Client: How does a helical binder grip a site made mostly of loops, where exposed backbone and charged side chains lie among a few nonpolar patches? The target is a DUF4087 domain-containing protein from Mesorhizobium.

Target sequence: MENRCGWLANPTPGNWWLTDKDATWVLAAQGGAEATGMDKLPDFNPKQYVKSNGNYGYGCACVKLTTDPATKTVKSVTGGKTLPLVTCRKDKSLPSESKL

Starting minibinder: LSEEFQRLFAAAQQEVDRLFDPLFEKLDNGEEVDESDIEAVREEMARVFERLLERAGGDPERRKFILQEFRRHQRWFDRQVRVRLRARRKRLA

This is the structural model for those sequences.
């Protein structure tokens, strides 16, 4: 069980990833697999979500999950919480939003 | 999947996004939205994916992709409606 914090992005309904200090972790790939427990991902308040692609985009979150480190994929999601955008924006270990 | 199919799918996604926009704008602006308005959008989205399935013919790989993406879009839509309704209730409280 891991708790990873960073940019949680969904540029489409079928693509989800979490970028933290260690890696970009794939939760779902369009046309491919997705983690179990996707319905347990935190719901962003509209003010905590940046619409970078129409109605889709990203926010700042911590996610409780299990990973496959060799493939940088998420196996399961058991929970999470949203964070203020400034938390990820001020975190120098994370990529800038323009790279999301 | 072929480049032609990818373009068809991208067009379907754009159509679905256009279905979402008026509903989400109403929800975000605090306008009254009933369950029939939400269901109408859900049904229109289903019709978009239904048409895409027809254009896939009998190709099982395309059909599997379309059905999988449809379920992911349904889940996403329901989440977005839930989030916006919850936020609206909080503003009114």
């Amino acid at each position: 069980m891991e708790n990873r914090c960073g940019w949680l992005a969904n540029p489409t309904p079928g693509n989800w990833w979490l970028t933290d200090k260690d890696a970009t972790w794939v939760l779902a790939a369009q046309g491919g697999a997705e983690a179990t427990g996707m319905d347990k991902l935190p719901d962003f308040n509209p003010k905590q979500y940046v619409k970078s692609n129409g109605n889709y985009g990203y926010g700042c979150a911590c996610v409780k999950l299990t990973t496959d480190p060799a493939t940088k994929t998420v196996k399961s999601v058991t929970g999470g919480k949203t964070l203020p955008l400034v938390t990820c924006r001020k975190d120098k270990s994370l990529p800038s939003e323009s790279k999301l | 999947l072929s480049e032609e199919f990818q373009r068809l799918f991208a067009a379907a996604q754009q159509e679905v996004d256009r279905l979402f926009d008026p509903l989400f704008e109403k929800l975000d602006n605090g306008e009254e939205v009933d369950e029939s308005d939400i269901e109408a959008v859900r049904e229109e989205m289903a019709r978009v994916f239904e048409r895409l399935l027809e254009r896939a013919g009998g190709d099982p790989e395309r059909r599997k992709f379309i059905l999988q993406e449809f379920r992911r879009h349904q889940r996403w839509f329901d989440r977005q409606v839930r989030v916006r309704l919850r936020a609206r209730r909080k503003r009114l409280a």

Consultant: It has to replace the water around those polar groups while fitting the surface. All structures and outcomes here are computed, not measured. The binder's third helix runs past the target's Pro13, Glu34 and Asp43, while its first meets the target's Asn55 and Tyr56.

Client: Does W76D improve binding?

Consultant: No, the prediction is a regression. The binder's Trp76 rests against the target's Pro13, Asn55 and Tyr56, whereas aspartate only grazes the area. Binder Asp17 also loses target Tyr56, and new contacts from binder Arg79 and Arg84 do not compensate. A charge probably sits poorly beside these rings.

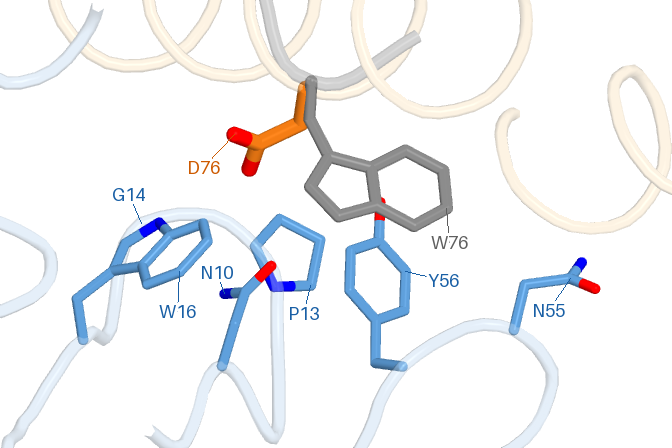
W76D near target Pro13, Asn55 and Tyr56, with the old side chain gray, the new one orange and target residues blue. These views use one predicted model apiece and draw its polar contacts as dashes; some don't hold up in repeat predictions, and the text doesn't count them.

Client: Does R79L outperform the working design?

Consultant: No, it is predicted to underperform badly. The binder's Arg79 hydrogen-bonds to the backbone of target Met38 and Leu41 and forms a salt bridge with target Asp43. Leucine's side chain can do neither, and no reliable complex emerges.

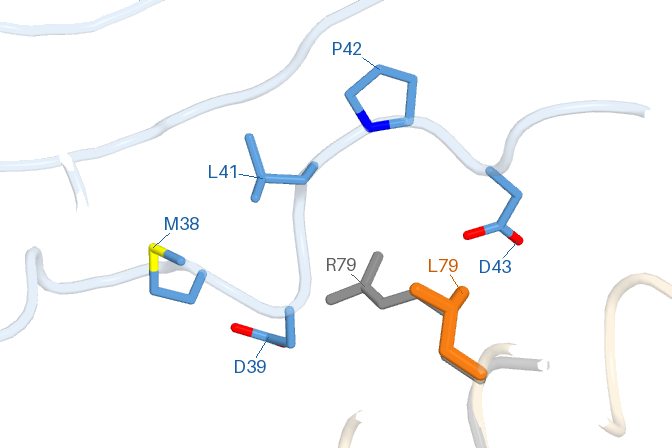
R79L beside target Met38, Leu41 and Asp43.

Client: Does F24D leave affinity intact?

Consultant: No, predicted affinity drops. The binder's Phe24 lies against target Asn55, and with aspartate the binder's placement becomes uncertain. A short, charged group probably cannot replace that broad face.

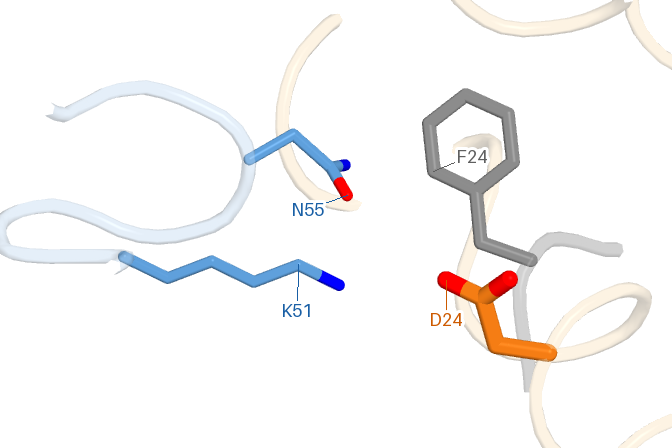
F24D with target Lys51 and Asn55.

Client: Would R72I make the binder better?

Consultant: Probably not; it looks worse. The binder's Arg72 pairs with target Glu34 and hydrogen-bonds to the backbone of target Gly14, Ala29 and Gly32. Isoleucine trades this for packing on target Pro13 and Gly14, and binder Gln13 gains a hydrogen bond to target Gln30. A wholly nonpolar group may suit this exposed backbone poorly.

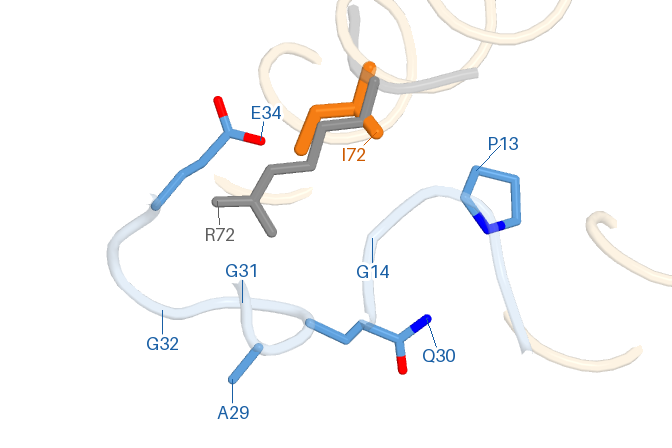
R72I among target Pro13, Gly14, Ala29, Gly32 and Glu34.

Client: Would R79Q disrupt binding?

Consultant: Yes, modelled binding suffers, though less than with leucine, and the pose is unresolved. Glutamine can donate hydrogen bonds, but it lacks the reach and charge that binder Arg79 apparently needs at target Asp43 and the nearby backbone.

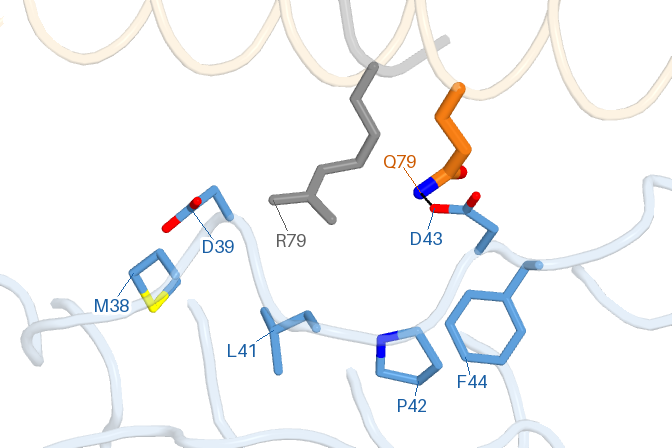
R79Q near target Met38, Leu41 and Asp43.

Client: Does F24Q weaken binding?

Consultant: Yes, sharply in the prediction, with no dependable pose. Glutamine is neutral, so charge alone is unlikely to explain the aspartate result. Both remove the binder's ring from target Asn55.

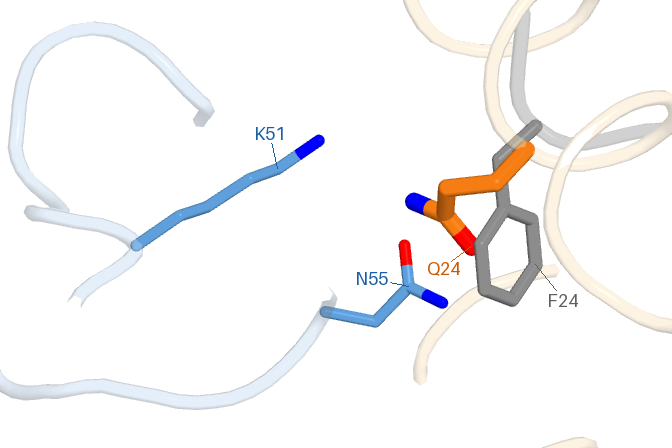
F24Q alongside target Lys51 and Asn55.

Client: Is G30L an improvement?

Consultant: No, computed binding is neither better nor worse. The binder's Gly30 sits in a loop with no lasting target contact, and leucine makes none either. The starting sequence remains the working design.

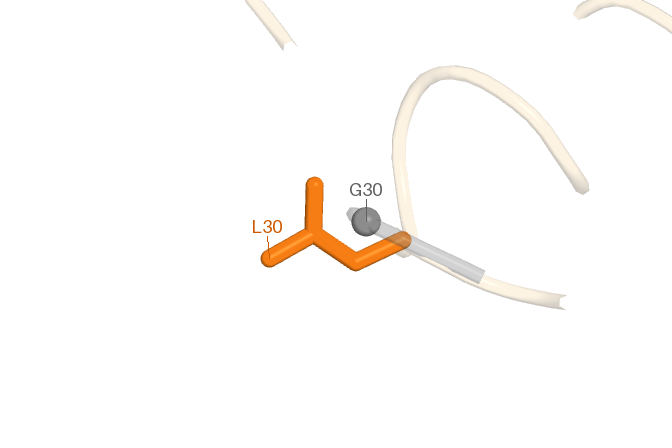
G30L, with no target residue close enough to draw.

Client: Does V83Y beat the working design?

Consultant: No, it is predicted to fall far behind. The binder's Val83 fits against target Asp43, while the tyrosine candidate has no convincing placement. The large ring may crowd the target loop bearing that aspartate.

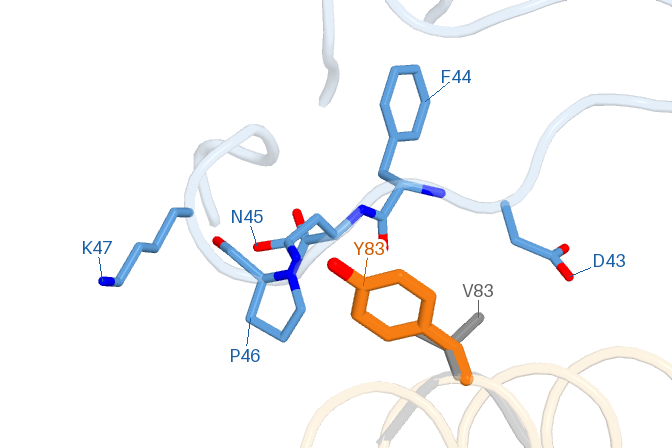
V83Y laid onto the earlier design's pose, by target Asp43, Phe44 and Pro46.

Client: Is affinity preserved with W76I?

Consultant: No, expected affinity drops steeply. No trustworthy pose replaces the tryptophan's packing on target Pro13, Asn55 and Tyr56. Being nonpolar is apparently not enough, and isoleucine's branch near the backbone may fit awkwardly.

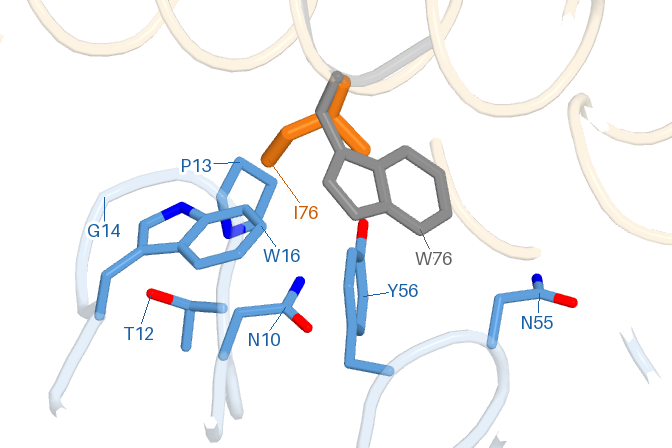
W76I laid onto the earlier design's pose, near target Pro13, Asn55 and Tyr56.

Client: Would W76A make a better binder?

Consultant: Probably, yes; predicted binding improves. Alanine still touches target Pro13 and Tyr56 but no longer Asn55, whose backbone now hydrogen-bonds to binder Gln80. Binder Arg72 gains packing on target Pro13 and loses its bond to Gly14, while binder Asp17 lets go of target Tyr56. A small, uncharged side chain may let the helix settle without aspartate's charge or isoleucine's branching. This candidate becomes the working design.

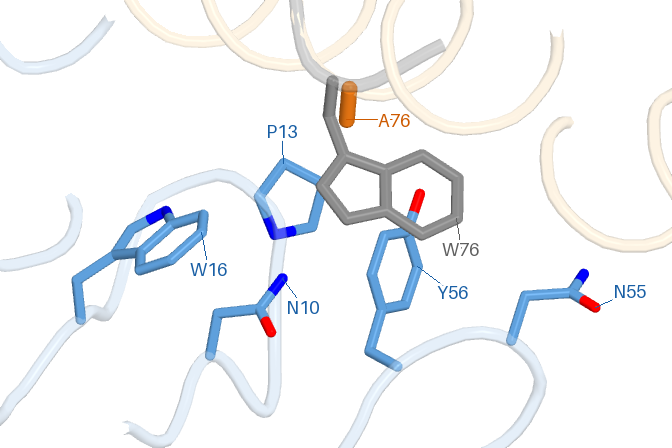
W76A with target Pro13, Asn55 and Tyr56.

Client: Would adding R89A disrupt binding?

Consultant: No, modelled binding looks undisturbed. Neither Arg89 nor alanine, near the end of the binder's third helix, holds a steady target contact. The substitution is not carried forward.

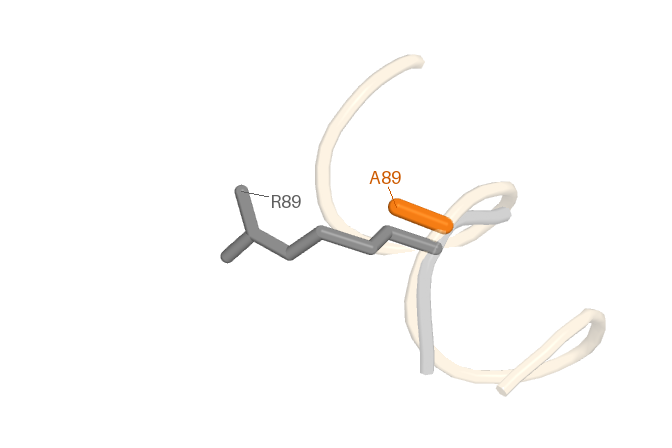
R89A, with no target residue within drawing range.

Client: Does R86L weaken binding?

Consultant: Yes, the predicted loss is large, and the docking becomes uncertain. Leucine removes binder Arg86's salt bridge to target Asp43. Binder Arg79 and Arg82 start out paired with that same aspartate, but apparently cannot cover the loss.

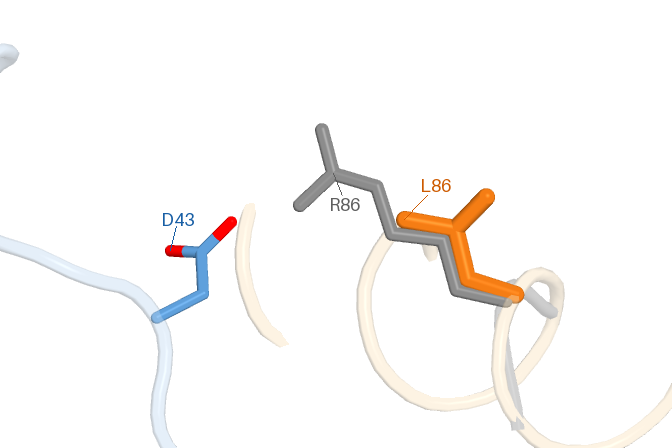
R86L laid onto the earlier design's pose, beside target Asp43.

Client: Does E69D represent an improvement?

Consultant: No, it is a major computed regression. The binder's Glu69 hydrogen-bonds to the backbone of target Gly31, whereas aspartate merely brushes target Gln30. The charge is unchanged, so the shorter reach probably matters.

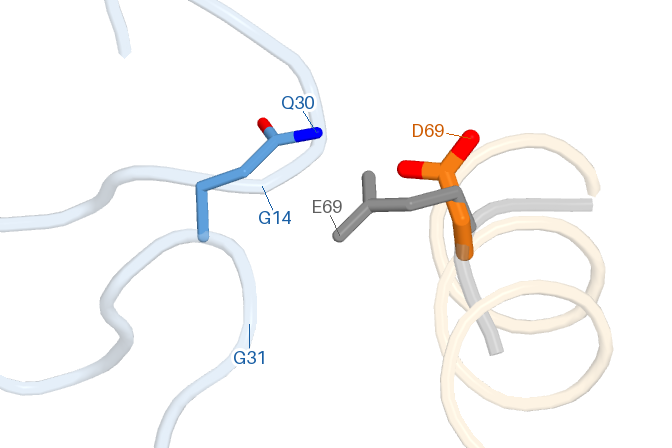
E69D near target Gly14, Gln30 and Gly31.

Client: Does E69L outperform the working design?

Consultant: No, it is predicted to do far worse, with no settled pose. Leucine cannot reproduce glutamate's bond to target Gly31. Together with aspartate, it suggests this position needs both length and a polar tip.

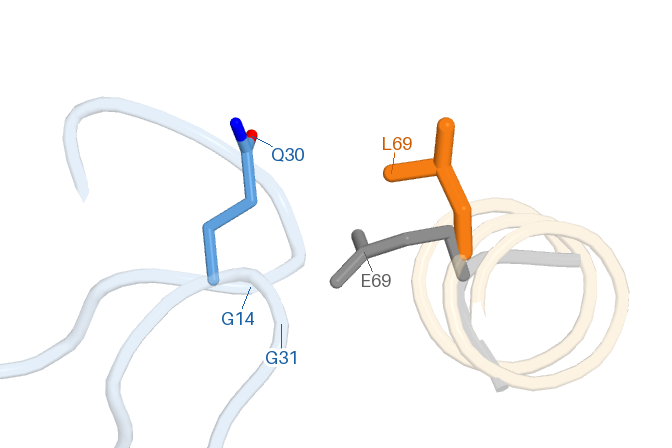
E69L laid onto the earlier design's pose, near target Gln30 and Gly31.

Client: Does R72E leave affinity intact?

Consultant: No, predicted affinity falls heavily and the arrangement is unclear. In the working design, binder Arg72 touches target Pro13, bonds to the backbone of target Ala29 and Gly32, and pairs with target Glu34. Reversing the charge probably turns that attraction into repulsion.

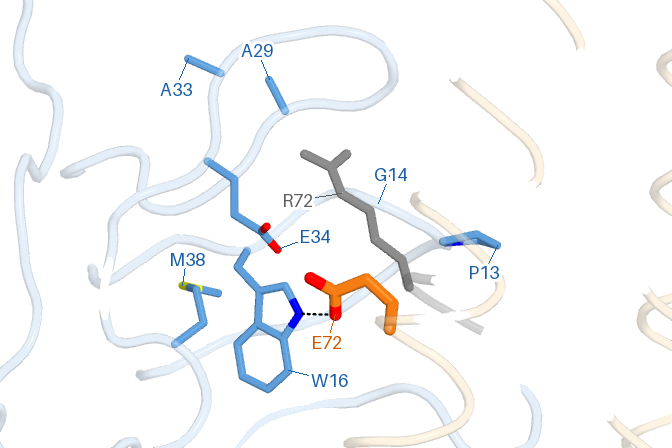
R72E among target Pro13, Ala29 and Glu34.

Client: Would R72N make the binder better?

Consultant: Probably, yes; modelled binding improves. Asparagine gives up arginine's salt bridge and backbone bonds and nestles against target Pro13 and Gly14. Binder Arg84 gains a hydrogen bond to target Asn55, and binder Glu69 exchanges its bond to target Gly31 for packing on Gln30. A compact, neutral, polar group may suit this spot. Isoleucine touches the same residues yet fares worse, though with binder Trp76 still present, so contacts alone do not explain the gain. The working design is now W76A+R72N.

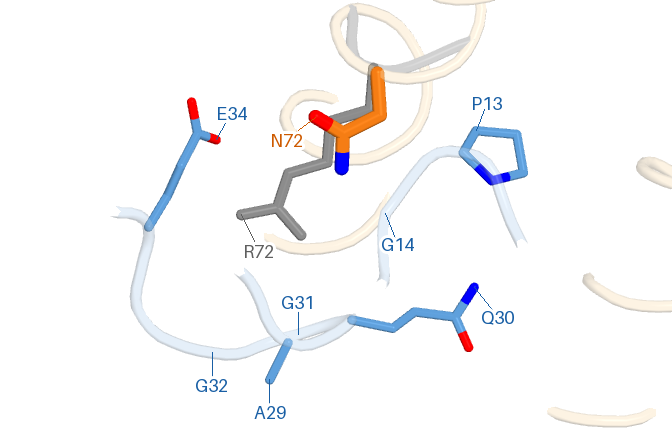
R72N with target Pro13, Gly14, Gly32 and Glu34.

Client: Would D21G disrupt binding?

Consultant: Yes, severely in the prediction, leaving no credible pose. The binder's Asp21 hydrogen-bonds to target Asn55. Glycine removes that side chain and may also loosen the first helix.

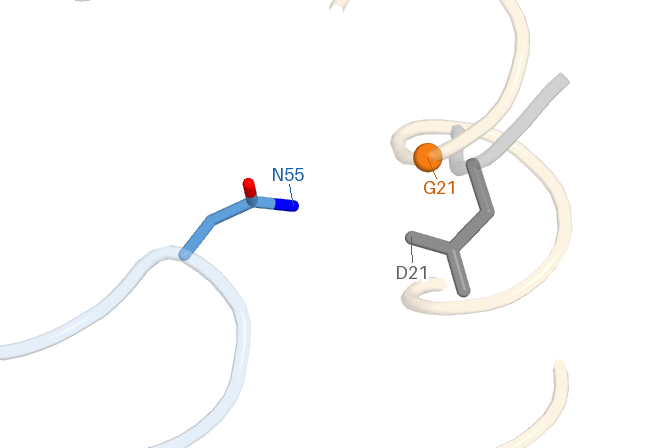
D21G beside target Asn55.

Client: Does F24H weaken binding?

Consultant: Yes, computed binding is much weaker, and the placement is doubtful. Histidine keeps a ring, but a smaller, more polar one. Like aspartate and glutamine, it suggests that target Asn55 is better covered by phenylalanine's nonpolar face.

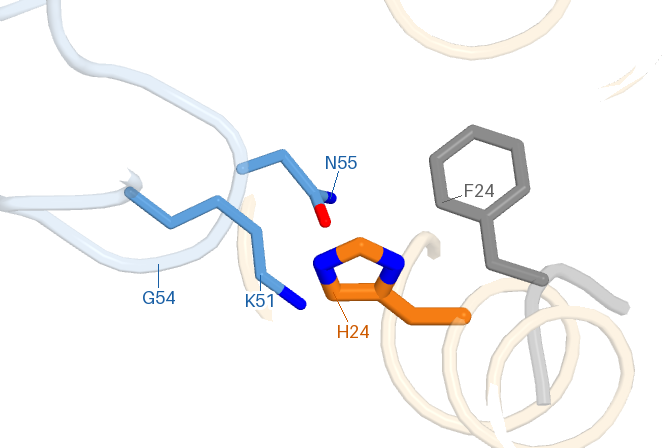
F24H near target Lys51, Gly54 and Asn55.

Client: Is F20W an improvement?

Consultant: No, a regression is predicted. The binder's Phe20 and its replacement both only skim target Tyr56, but binder Asp21 and Phe24 lose their contacts with target Asn55. The extra bulk may displace the first helix.

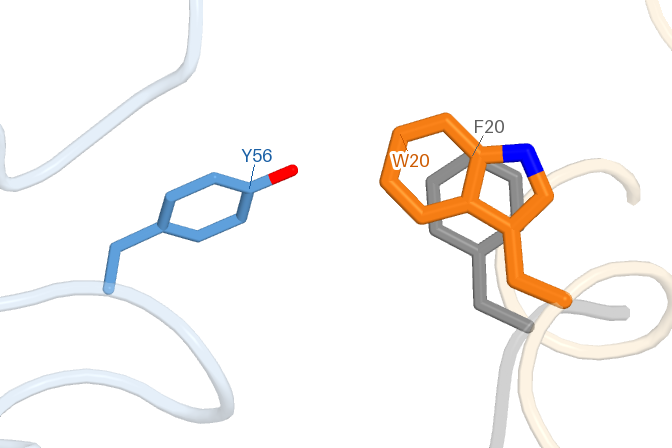
F20W beside target Tyr56.

Client: Which design comes out best, and what does this target want?

Consultant: W76A+R72N, which has a confidently modelled interface and is predicted to bind far better than the start.

Final sequence: LSEEFQRLFAAAQQEVDRLFDPLFEKLDNGEEVDESDIEAVREEMARVFERLLERAGGDPERRKFILQEFRNHQRAFDRQVRVRLRARRKRLA

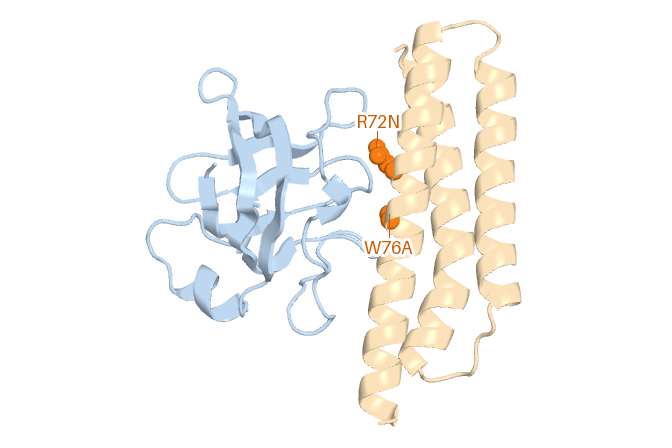
The final complex, with the target pale blue, the binder pale orange and the side chains changed by W76A+R72N as orange spheres.

Consultant: The predictions favor arginine at binder positions 79 and 86, facing target Asp43, with compact Val83 between them. Binder Arg82 also pairs with that aspartate and Arg75 with target Glu34, though neither is tested by substitution. At target Asn55, they favor the binder's Asp21 for hydrogen bonding and Phe24 for packing, and by target Gln30, the long, polar Glu69.

Against target Pro13, the preferred binder residues are small and neutral: alanine at 76 and asparagine at 72. The predictions argue against the acidic residues and isoleucine tried at those positions, larger side chains at 20 or 83, polar replacements at 24, and shortening or removing the polar groups at 21, 69, 79 and 86.